# Mutating a nanobody against interferon lambda-1

The target, human interferon lambda-1: GPVPTSKPTTTGKGCHIGRFKSLSPQELASFKKARDALEESLKLKNWSCSSPVFPGNWDLRLLQVRERPVALEAELALTLKVLEAAAGPALEDVLDQPLHTLHHILSQLQACIQPQPTAGPRPRGRLHHWLHRLQEAPKKESAGCLEASVTFNLFRLLTRDLKYVADGNLCLRTSTHPEST

The starting nanobody, numbered sequentially along its chain: EVQLVESGGGLVQPGGSLRLSCAASGFTFDNSSMYWVRQAPGKGLEWVATILEDEYNIYYVDSVKGRFTISRDNAKKSLYLQMNSLRAEDTAVYYCARTRGEYFPFQLPTVTYDYRGQGTLVTVSS

Here is the predicted structure of the unmutated complex.
Amino acid sequence: GPVPTSKPTTTGKGCHIGRFKSLSPQELASFKKARDALEESLKLKNWSCSSPVFPGNWDLRLLQVRERPVALEAELALTLKVLEAAAGPALEDVLDQPLHTLHHILSQLQACIQPQPTAGPRPRGRLHHWLHRLQEAPKKESAGCLEASVTFNLFRLLTRDLKYVADGNLCLRTSTHPEST
Amino acid sequence: EVQLVESGGGLVQPGGSLRLSCAASGFTFDNSSMYWVRQAPGKGLEWVATILEDEYNIYYVDSVKGRFTISRDNAKKSLYLQMNSLRAEDTAVYYCARTRGEYFPFQLPTVTYDYRGQGTLVTVSS
């Protein structure tokens, strides 16, 4: 018969983001090399942003615990999209390990997130504004602006935002997920 | 009210060291990019160093690279500048600062600094 999605009481089933609470020194070193290479590339470009991609108050503690994985997913997805586009021949070697790690984190995070946070209604309030800004930025801003924005945001994502999601009651689907039936 | 209070300046001989401190209050320090800037006598304001809230994005003006180290303690809401191998050209009033909104390090000459303190004088003289 149908799989009883209401059965599990296990926290973190299918959601393994907790192991990214802190990256290894080797992982951090690879990201530092990537960040340095991206910054050198950006110095060769005349870039500017018309508006900030990540607002100055991008702090996941301002969101409800259940909203934080959704914000992180959008942040990570934009970062991956932009870095993949930036990975031409000059940067592909230095970005290989970082992109692999980011894809792995995104995959694990997506396993933690329900297909939709709520049936029908869109996110409201602060989360809505942040998601809208991230969605609009690739349409409005130059490649250089996007590259600069994700590059400077990278360690906030890796060391603070990821930790807030990994430490909290992280998986909206695992502990109360079965109630959807 | 936003406040930034610098300390630790003084008179030092060339080659010496000083550690500057900045106590911050009135804003969310651990979500703010922080800067050290300086003003030499008769000169304009010069950017010295930047540290973002993640503590991994750290940038220096070329003239201080390898000699100065910026750091922060988010729990104590404090910003620091360790200055080693000091030179006469480092003589200036040093200020800690933040910016309004999101500004990028590579565009610092165009950045409008928001809230800076009274500064602390560093004199490097033989």
């Amino acid at each position: 018969g149908p799989v009883p999605t209401s059965k599990p009481t296990t926290t973190g089933k299918g959601c393994h983001i907790g192991r990214f609470k802190s990256l290894s020194p080797q992982e951090l070193a690879s990201f530092k090399k990537a960040r340095d290479a991206l910054e050198e590339s950006l110095k060769l470009k005349n870039w500017s942003c018309s508006s900030p991609v990540f607002p100055g108050n991008w702090d996941l503690r301002l969101l409800q615990v259940r909203e934080r994985p959704v914000a992180l997913e959008a942040e990570l997805a934009l970062t991956l999209k932009v870095l993949e586009a930036a990975a031409g021949p000059a940067l592909e070697d230095v970005l290989d390990q970082p992109l692999h790690t980011l894809h792995h984190i995104l995959s694990q995070l997506q396993a933690c997130i329900q297909p939709q946070p709520t049936a029908g209604p869109r996110p409201r309030g602060r989360l809505h504004h942040w998601l809208h800004r991230l969605q609009e930025a690739p349409k409005k801003e130059s490649a250089g602006c996007l590259e600069a924005s994700v590059t400077f945001n990278l360690f906030r994502l890796l060391t603070r935002d990821l930790k807030y999601v990994a430490d909290g009651n992280l998986c909206l689907r695992t502990s109360t997920h079965p109630e959807s039936t | 009210e936003v406040q930034l209070v610098e300390s630790g300046g003084g008179l030092v001989q060339p080659g010496g060291s000083l550690r500057l401190s900045c106590a911050a209050s009135g804003f969310t320090f651990d979500n703010s990019s922080m800067y050290w800037v300086r003003q030499a006598p008769g000169k304009g304001l010069e950017w010295v160093a930047t540290i973002l809230e993640d503590e991994y994005n750290i940038y220096y003006v070329d003239s201080v690279k390898g000699r100065f180290t910026i750091s922060r303690d988010n729990a104590k809401k404090s910003l620091y500048l360790q200055m080693n191998s000091l030179r006469a050209e480092d003589t200036a009033v040093y200020y800690c600062a933040r910016t309004r909104g999101e500004y990028f390090p590579f565009q610092l000459p165009t950045v409008t600094y928001d809230y800076r303190g009274q500064g602390t004088l560093v004199t490097v003289s033989s």

Every structure and effect described here was computed, and none was confirmed by experiment.

## L52->G and F106->N

The first candidate combined L52->G in the binder's CDR2 loop with F106->N in CDR3, and the predicted effect was neutral. Glycine gave up the leucine's contact with target F152. The phenylalanine had rested against target E39, K43, W47 and F152, of which asparagine kept only F152.

The binder also shifted, losing salt bridges to target R61 and R156 while its N31 gained hydrogen bonds to target D59 and R61. These changes may have balanced out, and the starting design was kept.

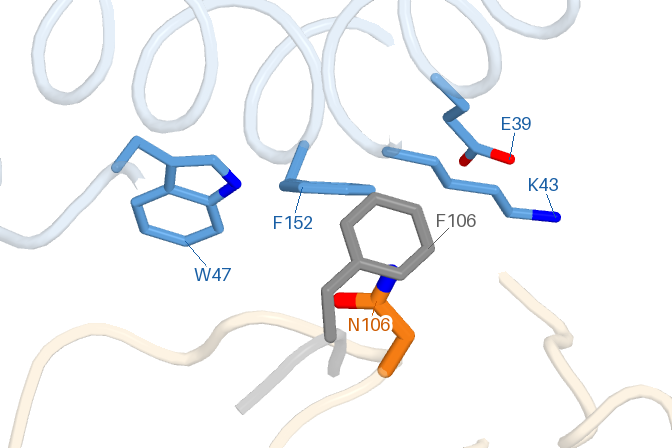
F106->N, with the old side chain in gray, the new one in orange, and target E39, K43, W47 and F152 in blue. Here and below, any dashes link polar atoms that lie close in one sampled model; the text follows the consensus of the predictions, so the two can differ.

## D30->E and D54->V

Pairing D30->E in CDR1 with D54->V in CDR2 had a negative predicted effect. Binder D30 had formed a salt bridge with target R61 and a backbone hydrogen bond to target R160, while binder D54 lay against target F155. The mutant could not be placed reliably, so it was unclear whether the longer acid or the branched valine was responsible. Both were dropped.

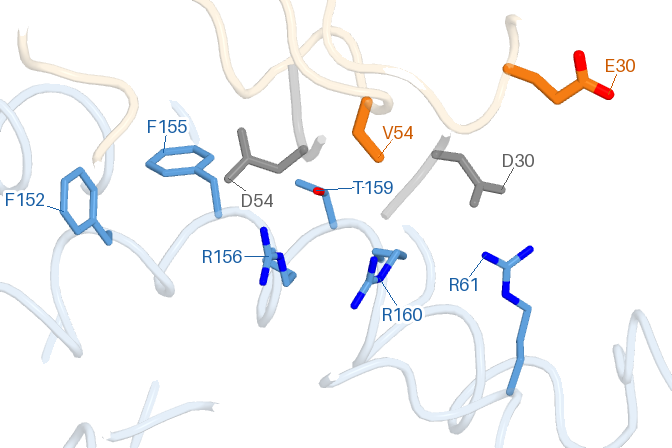
D30->E and D54->V, shown with target R61, F155, R156 and R160.

## E53->W and F106->I

For E53->W in CDR2 together with F106->I, the predicted effect was negative. The pair removed the glutamate's salt bridge to target R156 and the ring that had met target E39, K43, W47 and F152. No dependable binding arrangement emerged to show what replaced them, and the starting design stayed.

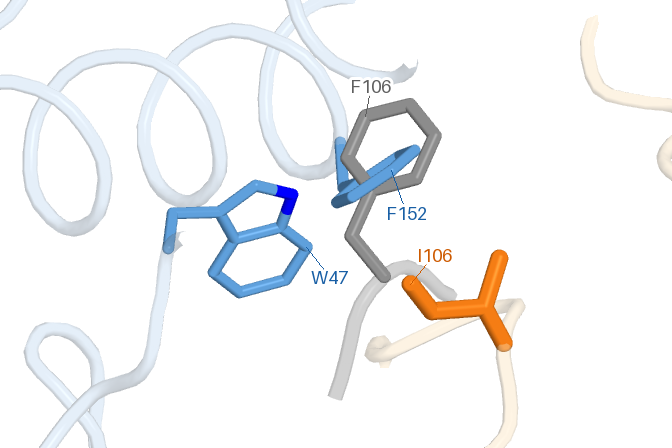
F106->I near target W47 and F152, with the old binder overlaid on the new pose.

## L52->Y

On its own, L52->Y had a negative predicted effect and was discarded. The leucine had sat against target F152. A bulkier ring with a polar tip may have fitted that space poorly, although the modelled complex was too uncertain to confirm this.

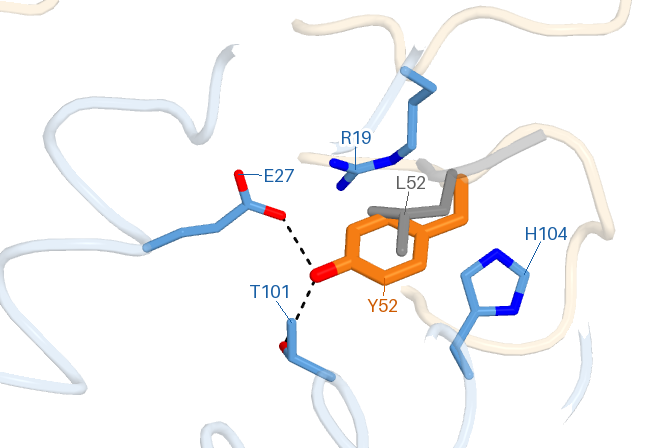
L52->Y with target R19, E27, T101 and H104, and the old binder overlaid on the new pose.

## E53->W and Y103->F

This candidate joined E53->W to Y103->F in CDR3, and the predicted effect was positive. Binder position 53 exchanged its salt bridge with target R156 for packing against the same arginine, and added a backbone hydrogen bond to target R160. Tryptophan's broad ring is generally a good partner for arginine's flat, charged end.

Binder Y103 had made no lasting contact, and F103 only grazed target F152. The contacts pointed toward the tryptophan, but neither mutation was tested alone. Both were carried forward.

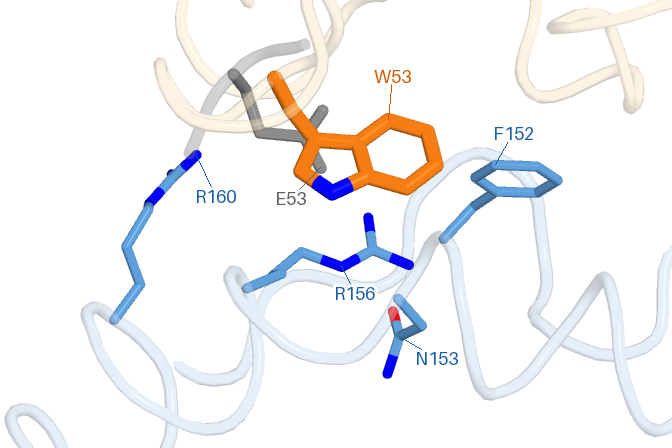
E53->W beside target F152, N153, R156 and R160.

## N57->S and R100->D

With N57->S in CDR2 and R100->D in CDR3, the predicted effect was positive, making this the best design so far. Serine kept the asparagine's hydrogen bond to target R35 but lost the one to the backbone of target F152. Binder R100 had only brushed target G56, and aspartate made no steady contact.

The contacts did not explain the gain. One possibility is that a more negative binder suited this arginine-rich face of the target.

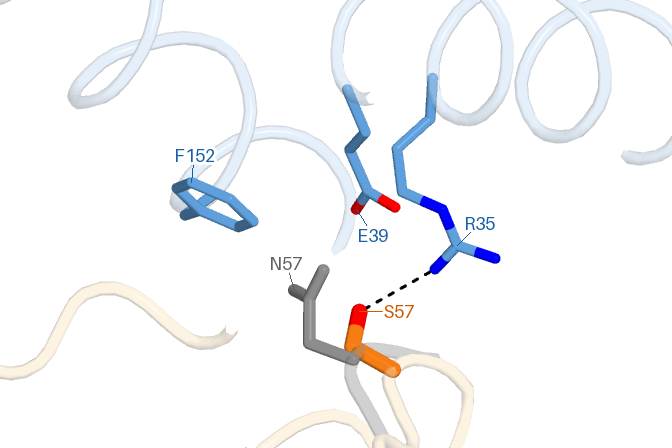
N57->S with target R35, E39 and F152.

## L52->F and E102->W

The predicted effect of L52->F with E102->W in CDR3 was neutral, so neither was kept. Phenylalanine pressed against target F152, which the leucine by now only skimmed. Tryptophan extended the glutamate's contact with target P52 along the target loop from C49 to P52.

Elsewhere, binder T28 gained contact with target D59, but binder D54 and Y56 came away from target F155. Gains in one area may have been paid for in another.

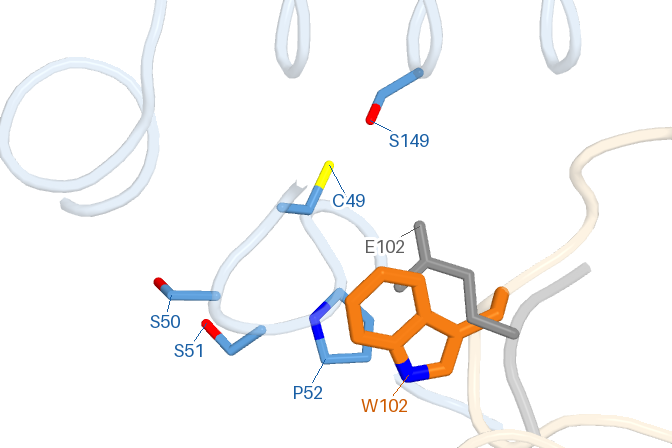
E102->W alongside target C49, S50, S51 and P52.

## Y56->F and T110->G

Combining Y56->F in CDR2 with T110->G in CDR3 had a strongly negative predicted effect. Binder Y56 had lain against target F155 and T159, with a backbone hydrogen bond to target R35, whereas binder T110 had no stable contact. The mutant had no trustworthy placement and was set aside. Either the missing tyrosine hydroxyl or a loop loosened by glycine could have contributed.

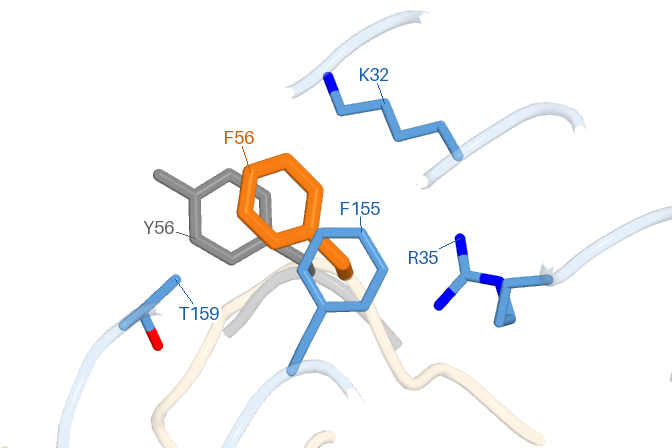
Y56->F with target K32, R35, F155 and T159.

## L52->F

Tried alone, L52->F gave a negative predicted effect, and leucine stayed. The ring made fuller contact with target F152 than leucine had, so the contacts did not account for the loss. Together with the tyrosine result, this suggested that binder position 52 accommodated aromatic bulk poorly. It also implied that E102->W had offset a cost in the earlier pairing.

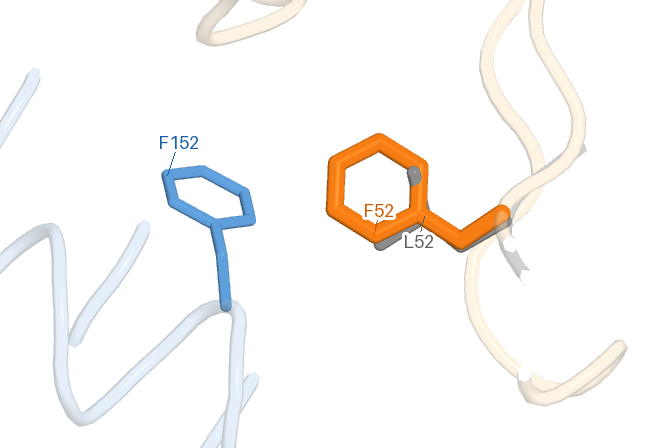
L52->F next to target F152.

## Y56->F and E102->W

When Y56->F came with E102->W, the predicted effect was slightly negative. Binder F56 kept the tyrosine's contacts with target R35, F155 and T159 and added target K32. Binder W102 reached target C49 as well as P52, while binder D54 lost touch with target F155. Since the tryptophan had seemed helpful before, suspicion fell on the missing hydroxyl, though no lost hydrogen bond supported that. Neither mutation was adopted.

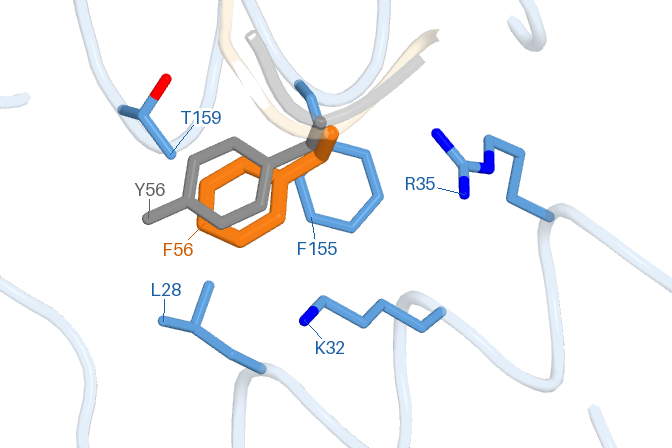
Y56->F among target L28, K32, R35, F155 and T159.

## P105->W

The CDR3 mutation P105->W was neutral in its predicted effect. Proline had leaned on target F152, whereas tryptophan met target K43. Binder N31 also lost its packing against target D59, and binder Y56 its backbone hydrogen bond to target R35. The much larger side chain apparently just traded contacts, and proline was retained.

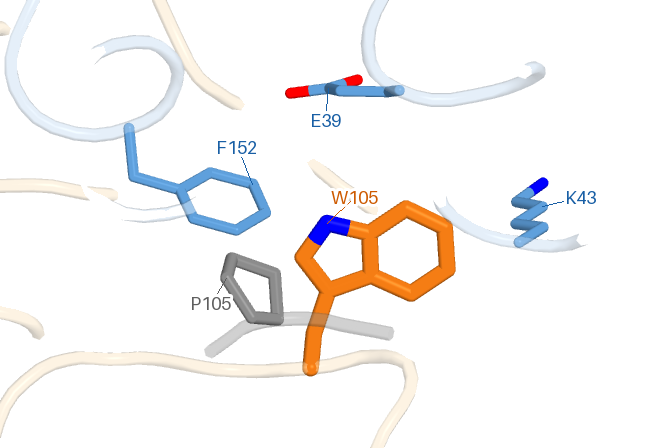
P105->W with target E39, K43 and F152.

## D30->E and F106->Q

Together, D30->E and F106->Q had a negative predicted effect and were left behind. Binder D30 had held salt bridges with target R61 and R160, but glutamate barely reached R160. The charge was unchanged, so side-chain length may have mattered.

Glutamine exchanged the phenylalanine's packing on target K43 and F152 for hydrogen bonds to target W47 and the backbone of target L42 and K45, plus packing on W47. New hydrogen bonds need not help, since polar groups give up water to form them, but the two mutations could not be judged separately.

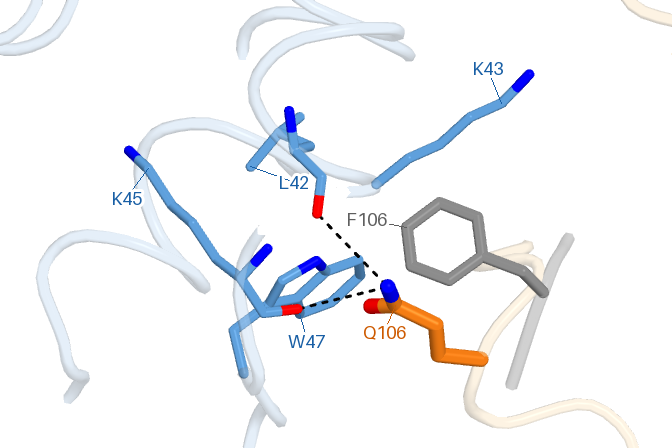
F106->Q near target L42, K43, K45 and W47, with the old binder overlaid on the new pose.

## E102->L

The single mutation E102->L had a slightly positive predicted effect and entered the best design so far. Glutamate had rested on target P52, while leucine settled against target C49. This stretch of target loop offers no charged side chain to pair with an acid, so a nonpolar residue was plausibly easier to bury there.

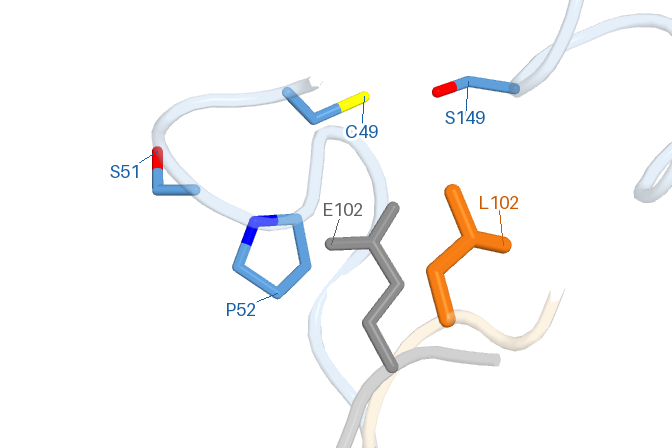
E102->L beside target C49, S51, P52 and S149.

## L102->W

Enlarging the same residue with L102->W produced a neutral predicted effect. Tryptophan kept the contact with target C49 and spread onto target S51 and P52. Binder F104 gained target S149, but binder Y59 slipped off target F152. Wider coverage brought no net benefit, and leucine remained.

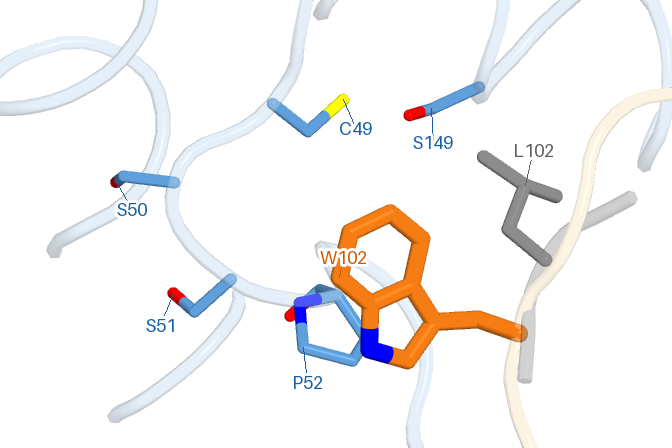
L102->W with target C49, S50, S51 and P52.

## Y56->F and Y113->F

A candidate carrying Y56->F and the CDR3 mutation Y113->F had a negative predicted effect and was not kept. Binder position 56 held on to target K32, R35 and F155 but lost T159. Neither residue at binder position 113 made steady contact.

Farther away, binder L102 gained target F152 and N153, while binder D30 lost its salt bridge to target R160 and binder F104 left target W47. Every candidate containing Y56->F had now fallen behind, which suggested a preference for tyrosine, although the mutation was never isolated.

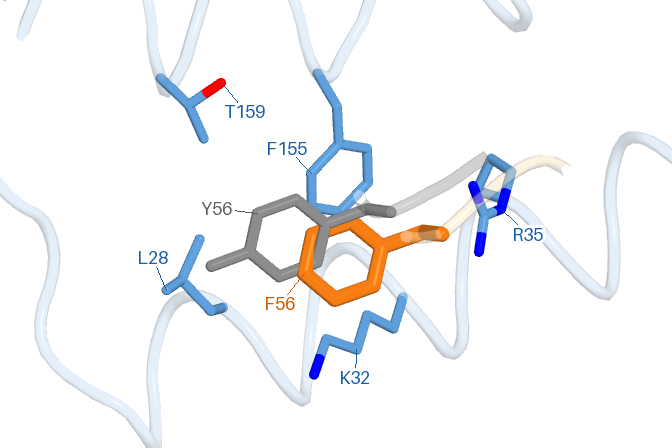
Y56->F shown against target K32, R35, F155 and T159.

## L102->W and F104->I

For the CDR3 pair L102->W and F104->I, the predicted effect was neutral. Tryptophan added target W47 and P52 to the leucine's contact with C49. Isoleucine kept target W47 but lost the phenylalanine's contacts with target A148 and F152. Growth at one position may have compensated for shrinkage at the other. The best design so far was unchanged.

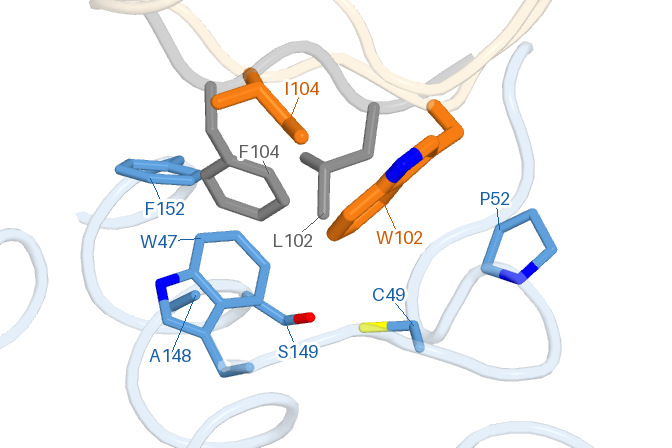
L102->W and F104->I with target W47, C49, P52, A148 and F152.

## S33->V and L102->W

Bringing S33->V in CDR1 together with L102->W had a positive predicted effect, and both were kept. Binder position 102 moved from target C49 to target S50, S51 and P52. Binder N31 gained a hydrogen bond to target R160 as binder D30 lost its salt bridge there.

Because L102->W alone had been neutral in the same background, valine appeared to make the difference, at least alongside tryptophan. Neither serine nor valine steadily touched the target, so the benefit was probably indirect, perhaps through support of the binding loops.

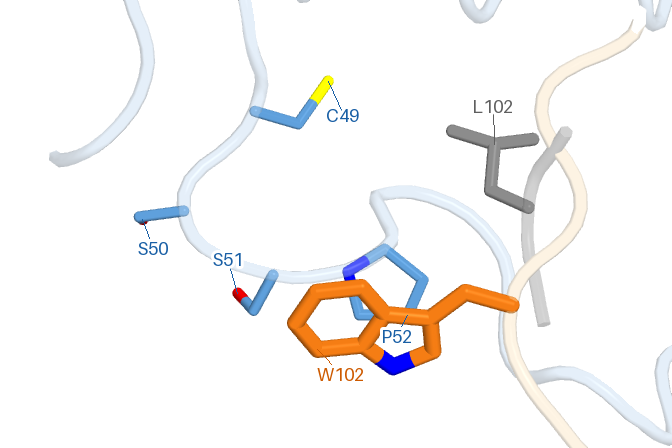
L102->W by target C49, S50, S51 and P52, with the old binder overlaid on the new pose.

## The resulting design

The best design overall: EVQLVESGGGLVQPGGSLRLSCAASGFTFDNSVMYWVRQAPGKGLEWVATILWDEYSIYYVDSVKGRFTISRDNAKKSLYLQMNSLRAEDTAVYYCARTDGWFFPFQLPTVTYDYRGQGTLVTVSS

It carried S33->V, E53->W, N57->S, R100->D, E102->W (by way of leucine) and Y103->F. Relative to the start, the predicted effect was strongly positive, with moderate confidence in the modelled interface.

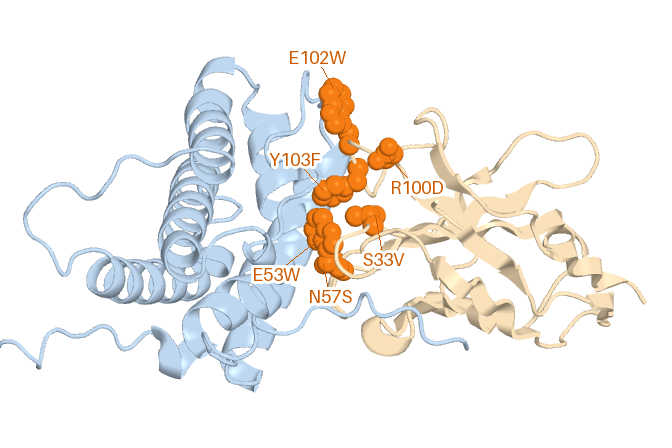
The whole final complex, with the target in pale blue, the binder in pale orange and the mutated side chains as orange spheres.

## What this target wants from a binder

The predictions favored a largely nonpolar cluster around target F152, supplied by binder L52, Y59, P105 and F106, with Y59 also hydrogen bonding to target E39. Around it, they favored aromatic side chains: binder W53 on target R156, binder Y56 on target K32, F155 and T159, and binder F104 on target W47 and C49. Positions 104 and 105 of the binder showed some tolerance for other nonpolar residues.

Facing the target loop from C49 to P52, binder position 102 did best as leucine or, with V33, as tryptophan. A short acid at binder position 30 suited target R61, with binder N31 hydrogen bonding nearby. Binder S57 and D100 were favored as a pair, as were W53 and F103.

The predictions argued against aromatic residues at binder position 52. Less directly, since these mutations always had partners, they also argued against lengthening D30, removing the hydroxyl of Y56, or replacing F106 with isoleucine or glutamine.